Reading an antibody interface on stage III sporulation protein AB

We begin with two sequences.

The target, stage III sporulation protein AB from Jeotgalibacillus, possibly one domain of it: MFSFGAACIILSFTLEGMRRASLLIRRRQLLLECVRLCKWMEREAVDRRATISEMVTLQKERESLLSDFLTQIENEIAEKSFDQVWKETVSTHSTFSCLSKEDTKWVEKISHAFNHIQLESLEKELKFITSGLQSAYDNACDNEGKFVKIYRTLGFITGLIAVLLLI
The starting antibody Fv, VH followed by VL: VH: QVQLQQSGAELVKPGASVKLSCKASGYTFTSYYMNWVRQRPEQGLEWIGWINPNNGRTQYNEKFKGKATLTTDTSSSTAYMQLSRLTSEDSAVYFCARAYLVDPFDYWGQGTLVTVSA VL: DIVMTQSPATLSVTPGDRVSLSCRASQSVYDYLHWYQQKSHESPRLLIKYATTLVSGIPSRFSGSGSGSDFTLSINSVEPEDVGVYYCQNAYDSPYTFGAGTKLELK

Here is the predicted structure of the unmutated complex.
Amino acid sequence: MFSFGAACIILSFTLEGMRRASLLIRRRQLLLECVRLCKWMEREAVDRRATISEMVTLQKERESLLSDFLTQIENEIAEKSFDQVWKETVSTHSTFSCLSKEDTKWVEKISHAFNHIQLESLEKELKFITSGLQSAYDNACDNEGKFVKIYRTLGFITGLIAVLLLI
Amino acid sequence: QVQLQQSGAELVKPGASVKLSCKASGYTFTSYYMNWVRQRPEQGLEWIGWINPNNGRTQYNEKFKGKATLTTDTSSSTAYMQLSRLTSEDSAVYFCARAYLVDPFDYWGQGTLVTVSA
Amino acid sequence: DIVMTQSPATLSVTPGDRVSLSCRASQSVYDYLHWYQQKSHESPRLLIKYATTLVSGIPSRFSGSGSGSDFTLSINSVEPEDVGVYYCQNAYDSPYTFGAGTKLELK
């Protein structure tokens, strides 16, 4: 009974630490996908003159962390403007729950770039957004390097301390 | 034309450190990450890490943390890797390779042979 | 770490043969897999990016297929110049691990 209760406490804190570490890793992975997406969209829209619908369809088929999100965008784009659908979906979709508010603002800006009619303005805005996402990605790599091990270790240690305090 | 010119072969004693260089030309040095890869005799390729020359940030393979230190000099378009506390296990050819973020390594240096021998 | 397992380790072929090289990831890497060729005494060369995309300047006899955790590099009709070692690389998550390689050699 006592040993079982102690094991449960330690396990619970360890799992919370692992959950926090997982959020750091997922943030890095998702920001990387966003950088990749933004770079790809620049090439398709500027160089190949692809439409928004064509780009969303092509990227959706390329199974990624963004597939479910892009499927929702594709389903809604016929009824609302791309800018409206994108911003609403980024703010609510569970895919982006691991991002900070600042990260999310960068992802939201992607749709705003397509409000520019001129290809030169579109290209410039997408390069700017890519640079912002790249900075966020570099930060996520740094945070993962510093804190993943710490969160995993602290979960276990905090659990041990909690057991000791109940004696 | 994109070129990555690496420094020459090194023969060093165990416990020593060595600093390898990779001079880039033919492209904007700060727009691409520089990756480093190790190839030991009769073994495959091992990713060591990358450095972003624009801001100096790095990501390392955990296996090489404390062993490898990546730096750049943007004025000379040169990336550096310092290998410390060398052992015979570190005898290998070391490549630099550029990439746009995690895009594939599209251009590679010629490799630098490091031999660690008593 | 994502482990990349390549098979076979060595493949002996006759010019003109169609060959397939297998690469298996220990977990899904989606399509974030690249193929490199390394000829004797040379640096690796990028052949296929994102599992299926042939790099500009690479002969059309090379192709890539697969997604998730199982990938294949195919050479439609092997040429003598294709001798070398072929590596797949996980590019989904750090560390960006390589397979052990498949050595392609002529009989």
């Amino acid at each position: 009974m006592f040993s079982f209760g102690a094991a449960c406490i330690i396990l619970s804190f360890t799992l919370e630490g692992m959950r926090r570490a997982s959020l750091l890793i997922r943030r890095r992975q998702l920001l990387l996908e966003c950088v990749r997406l933004c770079k790809w969209m620049e090439r398709e829209a500027v160089d190949r003159r692809a439409t928004i619908s064509e780009m969303v369809t092509l990227q959706k088929e390329r199974e990624s962390l963004l597939s479910d999100f892009l499927t929702q965008i594709e389903n809604e784009i016929a009824e609302k403007s791309f800018d409206q659908v994108w911003k609403e979906t980024v703010s609510t979709h569970s895919t982006f729950s691991c991002l900070s508010k600042e990260d999310t603002k960068w992802v939201e800006k992607i749709s705003h770039a397509f409000n520019h009619i001129q290809l030169e303005s579109l290209e410039k805005e997408l390069k700017f957004i890519t640079s912002g996402l790249q900075s966020a990605y570099d930060n996520a790599c740094d945070n993962e390097g510093k804190f993943v091990k710490i969160y995993r270790t602290l979960g276990f240690i905090t659990g041990l301390i909690a057991v000791l305090l109940l004696i | 034309q994109v070129q990555l010119q690496q420094s020459g072969a090194e023969l060093v004693k165990p416990g020593a450190s060595v600093k390898l260089s990779c001079k880039a030309s033919g492209y904007t040095f700060t727009s691409y990450y520089m990756n480093w890869v190790r190839q030991r005799p009769e073994q495959g390729l091992e990713w060591i890490g990358w450095i972003n020359p624009n801001n100096g940030r790095t990501q390392y393979n955990e296996k090489f943390k404390g062993k490898a230190t990546l730096t750049t000099d943007t004025s000379s378009s040169t990336a550096y890797m310092q290998l410390s506390r060398l052992t015979s296990e570190d005898s290998a050819v070391y490549f630099c390779a550029r990439a746009y973020l995690v895009d594939p390594f599209d251009y590679w240096g010629q490799g630098t042979l490091v031999t660690v021998s008593a | 770490d994502i482990v990349m397992t390549q098979s076979p380790a060595t493949l002996s072929v006759t010019p003109g043969d169609r060959v397939s090289l297998s690469c298996r990831a220990s977990q899904s890497v989606y399509d974030y897999l690249h193929w490199y060729q390394q000829k004797s005494h040379e640096s690796p060369r990028l052949l296929i990016k994102y599992a299926t995309t042939l790099v500009s300047g690479i002969p059309s006899r090379f192709s890539g297929s697969g997604s998730g955790s199982d990938f294949t590099l195919s050479i439609n009709s092997v040429e003598p110049e294709d001798v070398g070692v072929y590596y797949c690389q996980n590019a989904y998550d750090s560390p960006y691990t390589f397979g052990a390689g498949t050595k392609l050699e002529l009989k």

Residues are numbered sequentially along each chain, not by an antibody scheme.

The site is mostly two helical stretches of the target. One, from Arg28 to Arg43, mixes basic residues with Leu32 and Val35. The other, from Gln134 to Asp142, carries two acids, Asp138 and Asp142. Arg62 and Glu63 add a loop at the edge. In the starting model, VH sets Tyr33, Asn52 and Asn55 around Asp138 and pairs Asp103 with Lys39, while VL reaches Arg28 and Arg62 with acids of its own. Everything here, structures and binding effects alike, is computed from models, and nothing has been measured.

The first design carries one mutation, VH Arg57Glu. Arg57 sits in CDR-H2 and lies against the target's Asp138 and Asn139. For binding to the target, the mutation is predicted to be strongly detrimental, so the baseline stays. The model offers no placement of Glu57 firm enough to read. A likely reason is charge: a positive side chain beside Asp138 becomes a negative one.

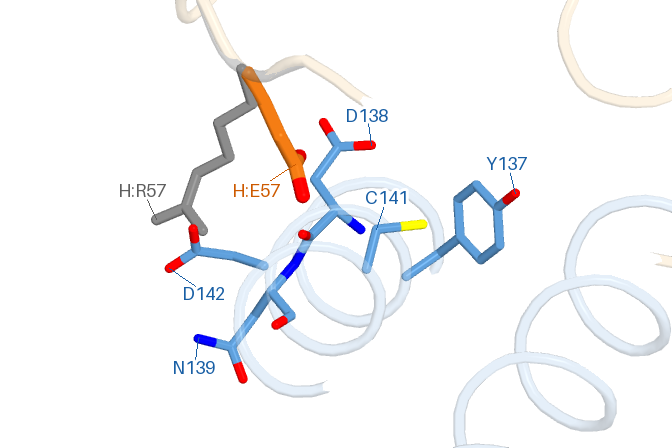
VH Arg57Glu laid onto the baseline's pose, with the old side chain gray, the new one orange, and target residues Tyr137, Asp138, Asn139, Cys141 and Asp142 blue. The close-ups each come from a single predicted structure, whose polar contacts are dashed; some don't hold up in repeat predictions, and the text doesn't count them.

Now VL Tyr96Asp, in CDR-L3. Tyr96 only grazes Arg28, Leu32 and Tyr137 of the target. Relative to the baseline, this mutation is predicted to make the interaction much weaker, and it is not kept. Again there is no reliable position for the new side chain. Such slight contacts don't explain so large a drop, particularly as an acid might be expected to suit Arg28.

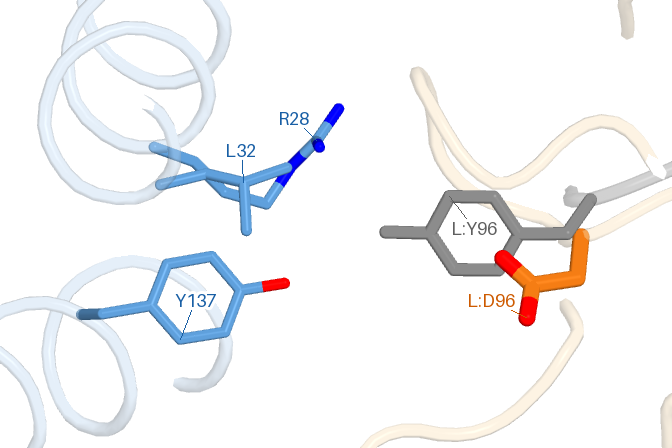
VL Tyr96Asp, with target residues Arg28, Leu32 and Tyr137.

Next, VH Tyr33Trp, in CDR-H1. Tyr33 hydrogen-bonds to the target's Asp138. The mutation is expected to weaken binding, by a clear margin, and the baseline stands. Trp33 has no dependable pose. Trp is bulkier than Tyr and lacks its hydroxyl, so the bond to Asp138 may be what suffers.

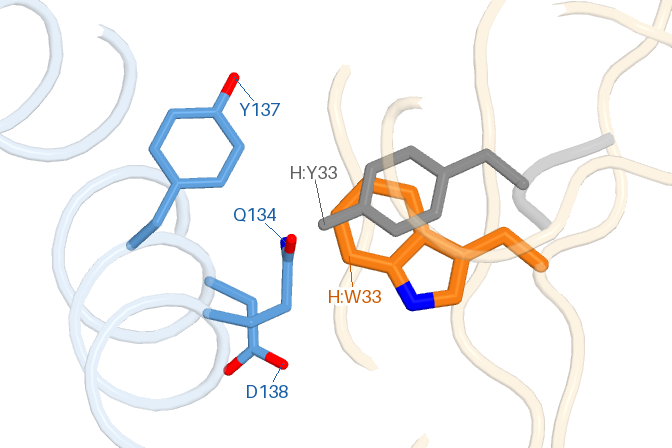
VH Tyr33Trp, with target residues Gln134, Tyr137 and Asp138.

Back to CDR-L3 for VL Asp93Gln. Asp93 forms a salt bridge with the target's Arg28 and also hydrogen-bonds to Gln29. Against the target, this variant is predicted to perform far better than the baseline, and it becomes the new baseline. Gln93 now rests against Arg28 without the salt bridge, and the whole binder shifts. VH Tyr33 gains packing on Asp138, and VH Val102 reaches Val35 and makes a backbone hydrogen bond to Gln134. In exchange, VH Asn52 and Asn55 lose their bonds to Asp138, and VH Trp50 leaves Cys141. Perhaps the new seating outweighs the lost salt bridge, though the contacts don't prove it.

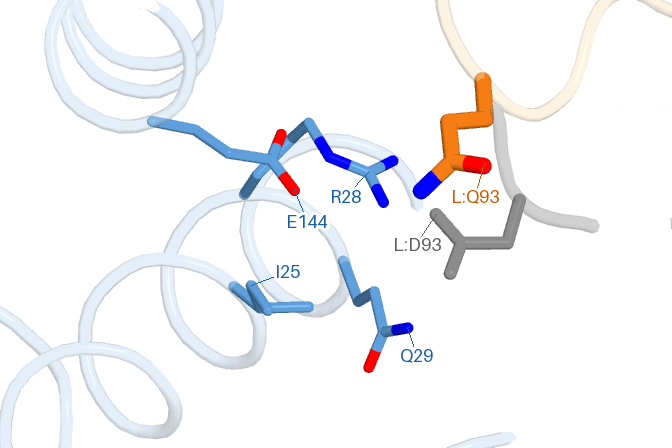
VL Asp93Gln, with target residues Ile25, Arg28, Gln29 and Glu144.

The next design has three mutations: VH Val102Phe, VH Asp103Gly and VL Tyr32Glu. In CDR-H3, Val102 nestles against the target's Leu32, Val35 and Tyr137, and Asp103 pairs with Lys39. In CDR-L1, Tyr32 covers Leu32, Glu33 and Arg36 and hydrogen-bonds to Glu33. In this model, the trio appears to leave the binder much worse at binding the target, and the baseline holds. None of the new side chains is placed with confidence. Losing the charge partner of Lys39 may contribute, but the three changes can't be separated.

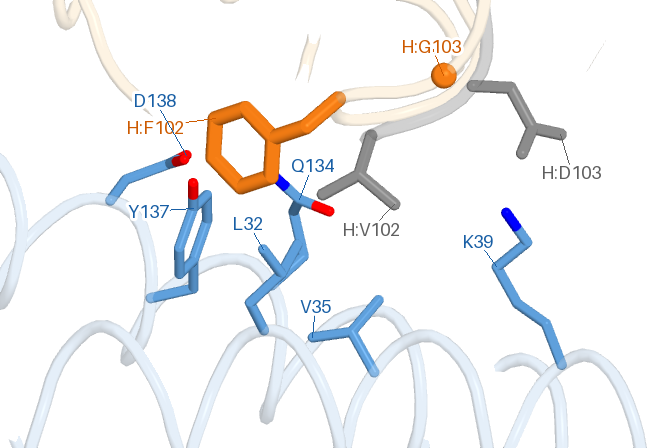
VH Val102Phe and Asp103Gly laid onto the baseline's pose, with target residues Leu32, Val35, Lys39, Gln134, Tyr137 and Asp138.

VL Tyr32Glu returns, this time with VL Tyr92Thr. Tyr92, in CDR-L3, makes a backbone hydrogen bond to the target's Arg28 and leans on Gln29 and Leu32. What this pair does to predicted binding, relative to the baseline, is reduce it sharply, so it is dropped. Neither new residue has a trustworthy position. One plausible problem is Glu32 facing the target's Glu33, like charge against like, but the smaller Thr92 may matter too.

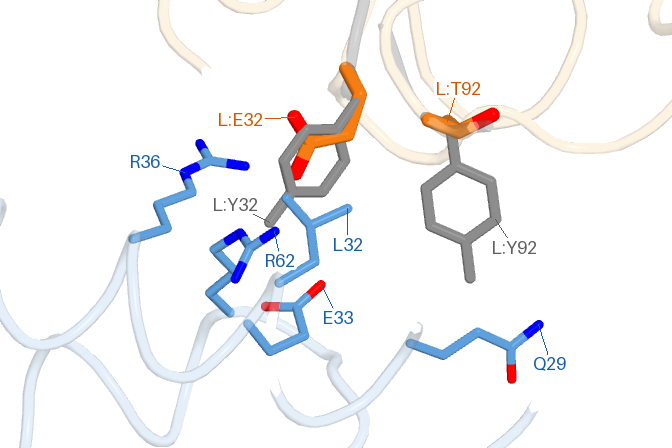
VL Tyr32Glu and Tyr92Thr laid onto the baseline's pose, with target residues Gln29, Leu32, Glu33, Arg36 and Arg62.

Another pair: VH Tyr33Ala and VL Tyr32Arg. Tyr33 touches the target's Gln134 and Asp138 and hydrogen-bonds to the latter; VL Tyr32 still covers Leu32, Glu33 and Arg36. For binding to the target, the pair is predicted to be highly detrimental, and the baseline is unchanged. No new contacts can be read. Ala can't replace the ring or the hydroxyl of Tyr33, which is a likely part of the loss, though Arg32 came along with it.

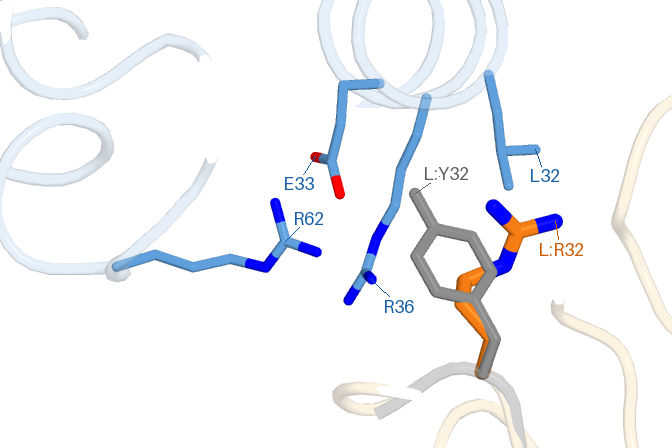
VL Tyr32Arg laid onto the baseline's pose, with target residues Leu32, Glu33, Arg36 and Arg62.

Three mutations again: VH Arg57Phe, VH Tyr100Asn and VL Gln93Asp, which restores the starting residue at that position. Arg57 now packs against the target's Asp138 and pairs with Asp142. Tyr100, in CDR-H3, hardly meets Lys127, and Gln93 rests on Arg28. Relative to the baseline, the set is predicted to make the interaction stronger, and it is carried forward. Phe57 lies along Asp138, Asn139 and Asp142, Asn100 meets Gln134, and Asp93 now sits by Leu32. The binder shifts once more: Asn52 and Asn55 recover their bonds to Asp138 and Trp50 meets Tyr137, while Val102 gives up Leu32, Val35 and its bond to Gln134. The regained bonds may help, but no single mutation earns the credit.

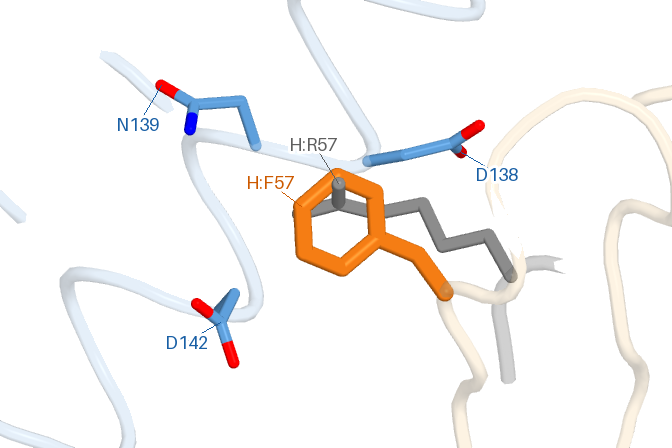
VH Arg57Phe, with target residues Asp138, Asn139 and Asp142.

VH Val102Gln comes alone. In the present baseline Val102 lies against the target's Arg36 and Lys39. The mutation is expected to weaken binding, plainly, and the baseline stays. Gln102 does gain a hydrogen bond to Arg36. Meanwhile, the backbone bond of VH Leu101 moves from Gln134 to Lys39, and VL Tyr92 loses a bond to Arg36. So the polar side chain seems to gain one contact at the expense of its neighbors.

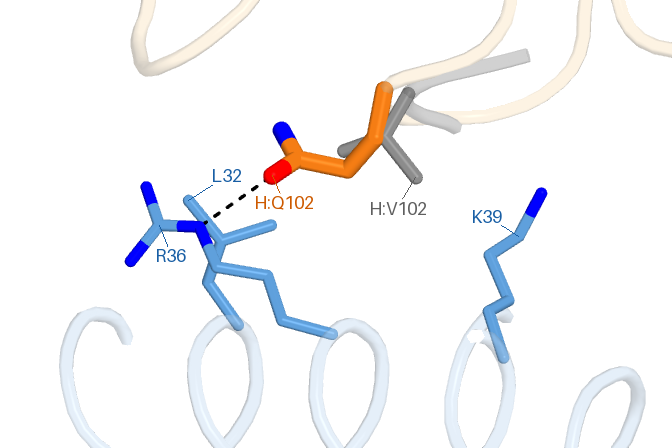
VH Val102Gln, with target residues Leu32, Arg36 and Lys39.

Now VH Phe57Trp, VH Leu101Trp and VL Tyr32His together. Phe57 covers the target's Asp138, Asn139 and Asp142. Leu101, in CDR-H3, fits among Val35, Gln134 and Tyr137. VL Tyr32 lies on Arg36 and hydrogen-bonds to its backbone. Against the target, this variant is predicted to perform far worse than the baseline, which remains. The model settles on no clear pose for the new residues. Trp may be too large for the place Leu101 fills, but nothing here isolates it.

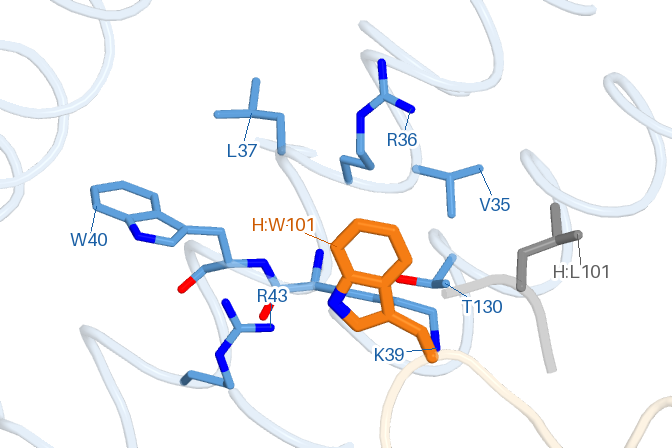
VH Leu101Trp laid onto the baseline's pose, with target residues Val35, Arg36, Leu37, Lys39, Trp40, Arg43 and Thr130.

VH Thr58Phe and VH Ala99Gly sit in CDR-H2 and CDR-H3, and neither old residue has a steady contact with the target. In this model, the pair appears to leave the binder better at binding the target, and it becomes the baseline. Phe58 merely brushes Cys141, and Gly99 touches nothing. The changes are next door: Asn100 gains a hydrogen bond to Gln134, and Leu101 reaches Leu32, while Val102 leaves Arg36. The benefit looks indirect, and the contacts don't say which mutation brings it.

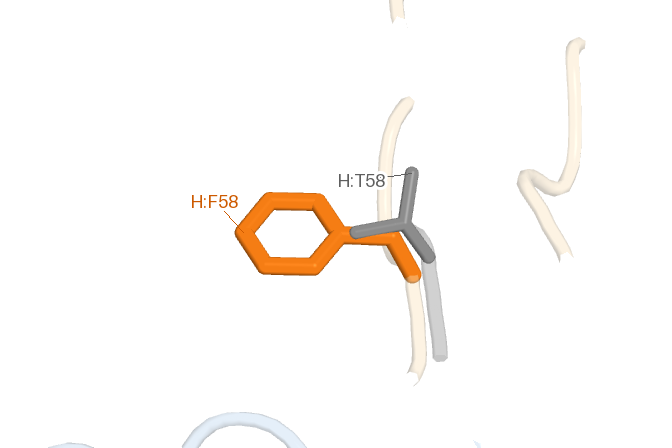
VH Thr58Phe, with no target residue close enough to be drawn.

The next pair is VH Asn100Ser and VL Asp93Tyr. Asn100 bonds to the target's Gln134 and packs on it; Asp93 sits against Leu32. What the pair does to predicted binding, relative to the baseline, is reduce it severely, so it goes no further. Ser100 bonds to Lys39 instead, and Tyr93 just skims Arg36. VH Trp50 lets go of Tyr137 and Asp138, and VH Gln59 loses its bond to Tyr137. The shorter Ser may fail to hold Gln134, but the bulky Tyr93 could be equally to blame.

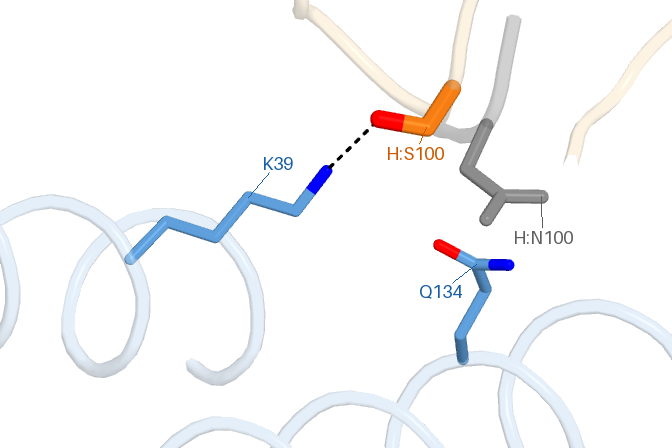
VH Asn100Ser, with target residues Lys39 and Gln134.

VH Phe57Glu, VH Gln59Ile and VL Tyr32Val follow. Phe57 still covers Asp138, Asn139 and Asp142 of the target, Gln59 hydrogen-bonds to Tyr137, and VL Tyr32 keeps its place on Arg36. For binding to the target, the trio is predicted to be severely detrimental, and the baseline stays. The new side chains have no readable pose. Glu57 would again put negative charge near the target's acids, a likely contributor among three.

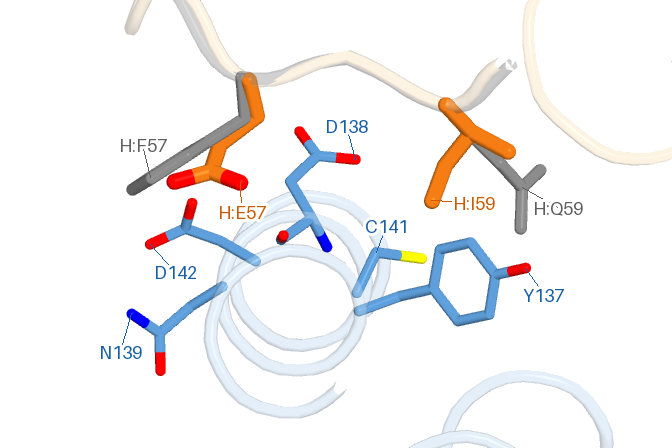
VH Phe57Glu and Gln59Ile laid onto the baseline's pose, with target residues Tyr137, Asp138, Asn139, Cys141 and Asp142.

VL Tyr32Leu is a single mutation. Tyr32 lies on the target's Arg36, with a side-chain hydrogen bond to that residue's backbone. Relative to the baseline, the mutation is predicted to make the interaction neither stronger nor weaker, and the baseline is kept. Leu32 still packs against Arg36, but the hydrogen bond is gone. That suggests the bond adds little here.

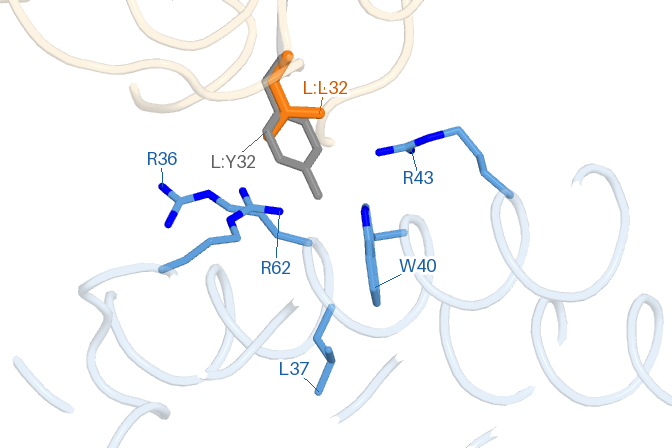
VL Tyr32Leu, with target residues Arg36, Leu37, Trp40, Arg43 and Arg62.

The best design overall is therefore the one that brought in VH Thr58Phe and Ala99Gly on top of Arg57Phe and Tyr100Asn. Its VL matches the start, since position 93 went from Asp to Gln and back. It is predicted to bind far better than the starting design.

The final VH and VL: VH: QVQLQQSGAELVKPGASVKLSCKASGYTFTSYYMNWVRQRPEQGLEWIGWINPNNGFFQYNEKFKGKATLTTDTSSSTAYMQLSRLTSEDSAVYFCARGNLVDPFDYWGQGTLVTVSA VL: DIVMTQSPATLSVTPGDRVSLSCRASQSVYDYLHWYQQKSHESPRLLIKYATTLVSGIPSRFSGSGSGSDFTLSINSVEPEDVGVYYCQNAYDSPYTFGAGTKLELK

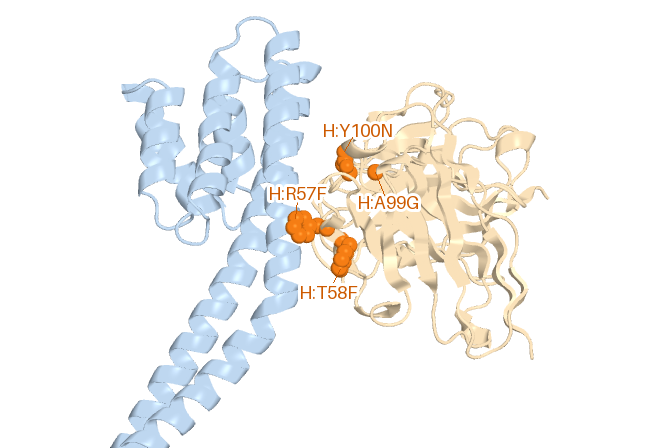
The whole final complex, target pale blue and binder pale orange, with the side chains that differ from the start as orange spheres.

So what does this target want from a binder? Around Asp138, the predictions favor Tyr at VH 33, where Trp alone does worse, with Asn52 and Asn55 bonding to the same acid. At VH 57 they favor Phe, though it arrived in company, and they speak against Glu, which fails alone and in combination. In CDR-H3, they favor a small nonpolar residue at 102, since Gln alone does worse. Leu101 among Leu32, Val35 and Tyr137, Asn100 at Gln134 and Asp103 at Lys39 all look worth keeping, but their replacements were tried only in groups. On VL, position 32 accepts Tyr or Leu against Arg36; the designs with Glu, Arg, His or Val there all do badly, always with other changes. Tyr96 is best not swapped for Asp. Position 93 depends on its surroundings: Gln helps in the starting design, yet Asp sits in the final one. Above all, avoid adding negative charge beside Asp138 and Asp142, and don't count on a new hydrogen bond to pay for disturbed neighbors.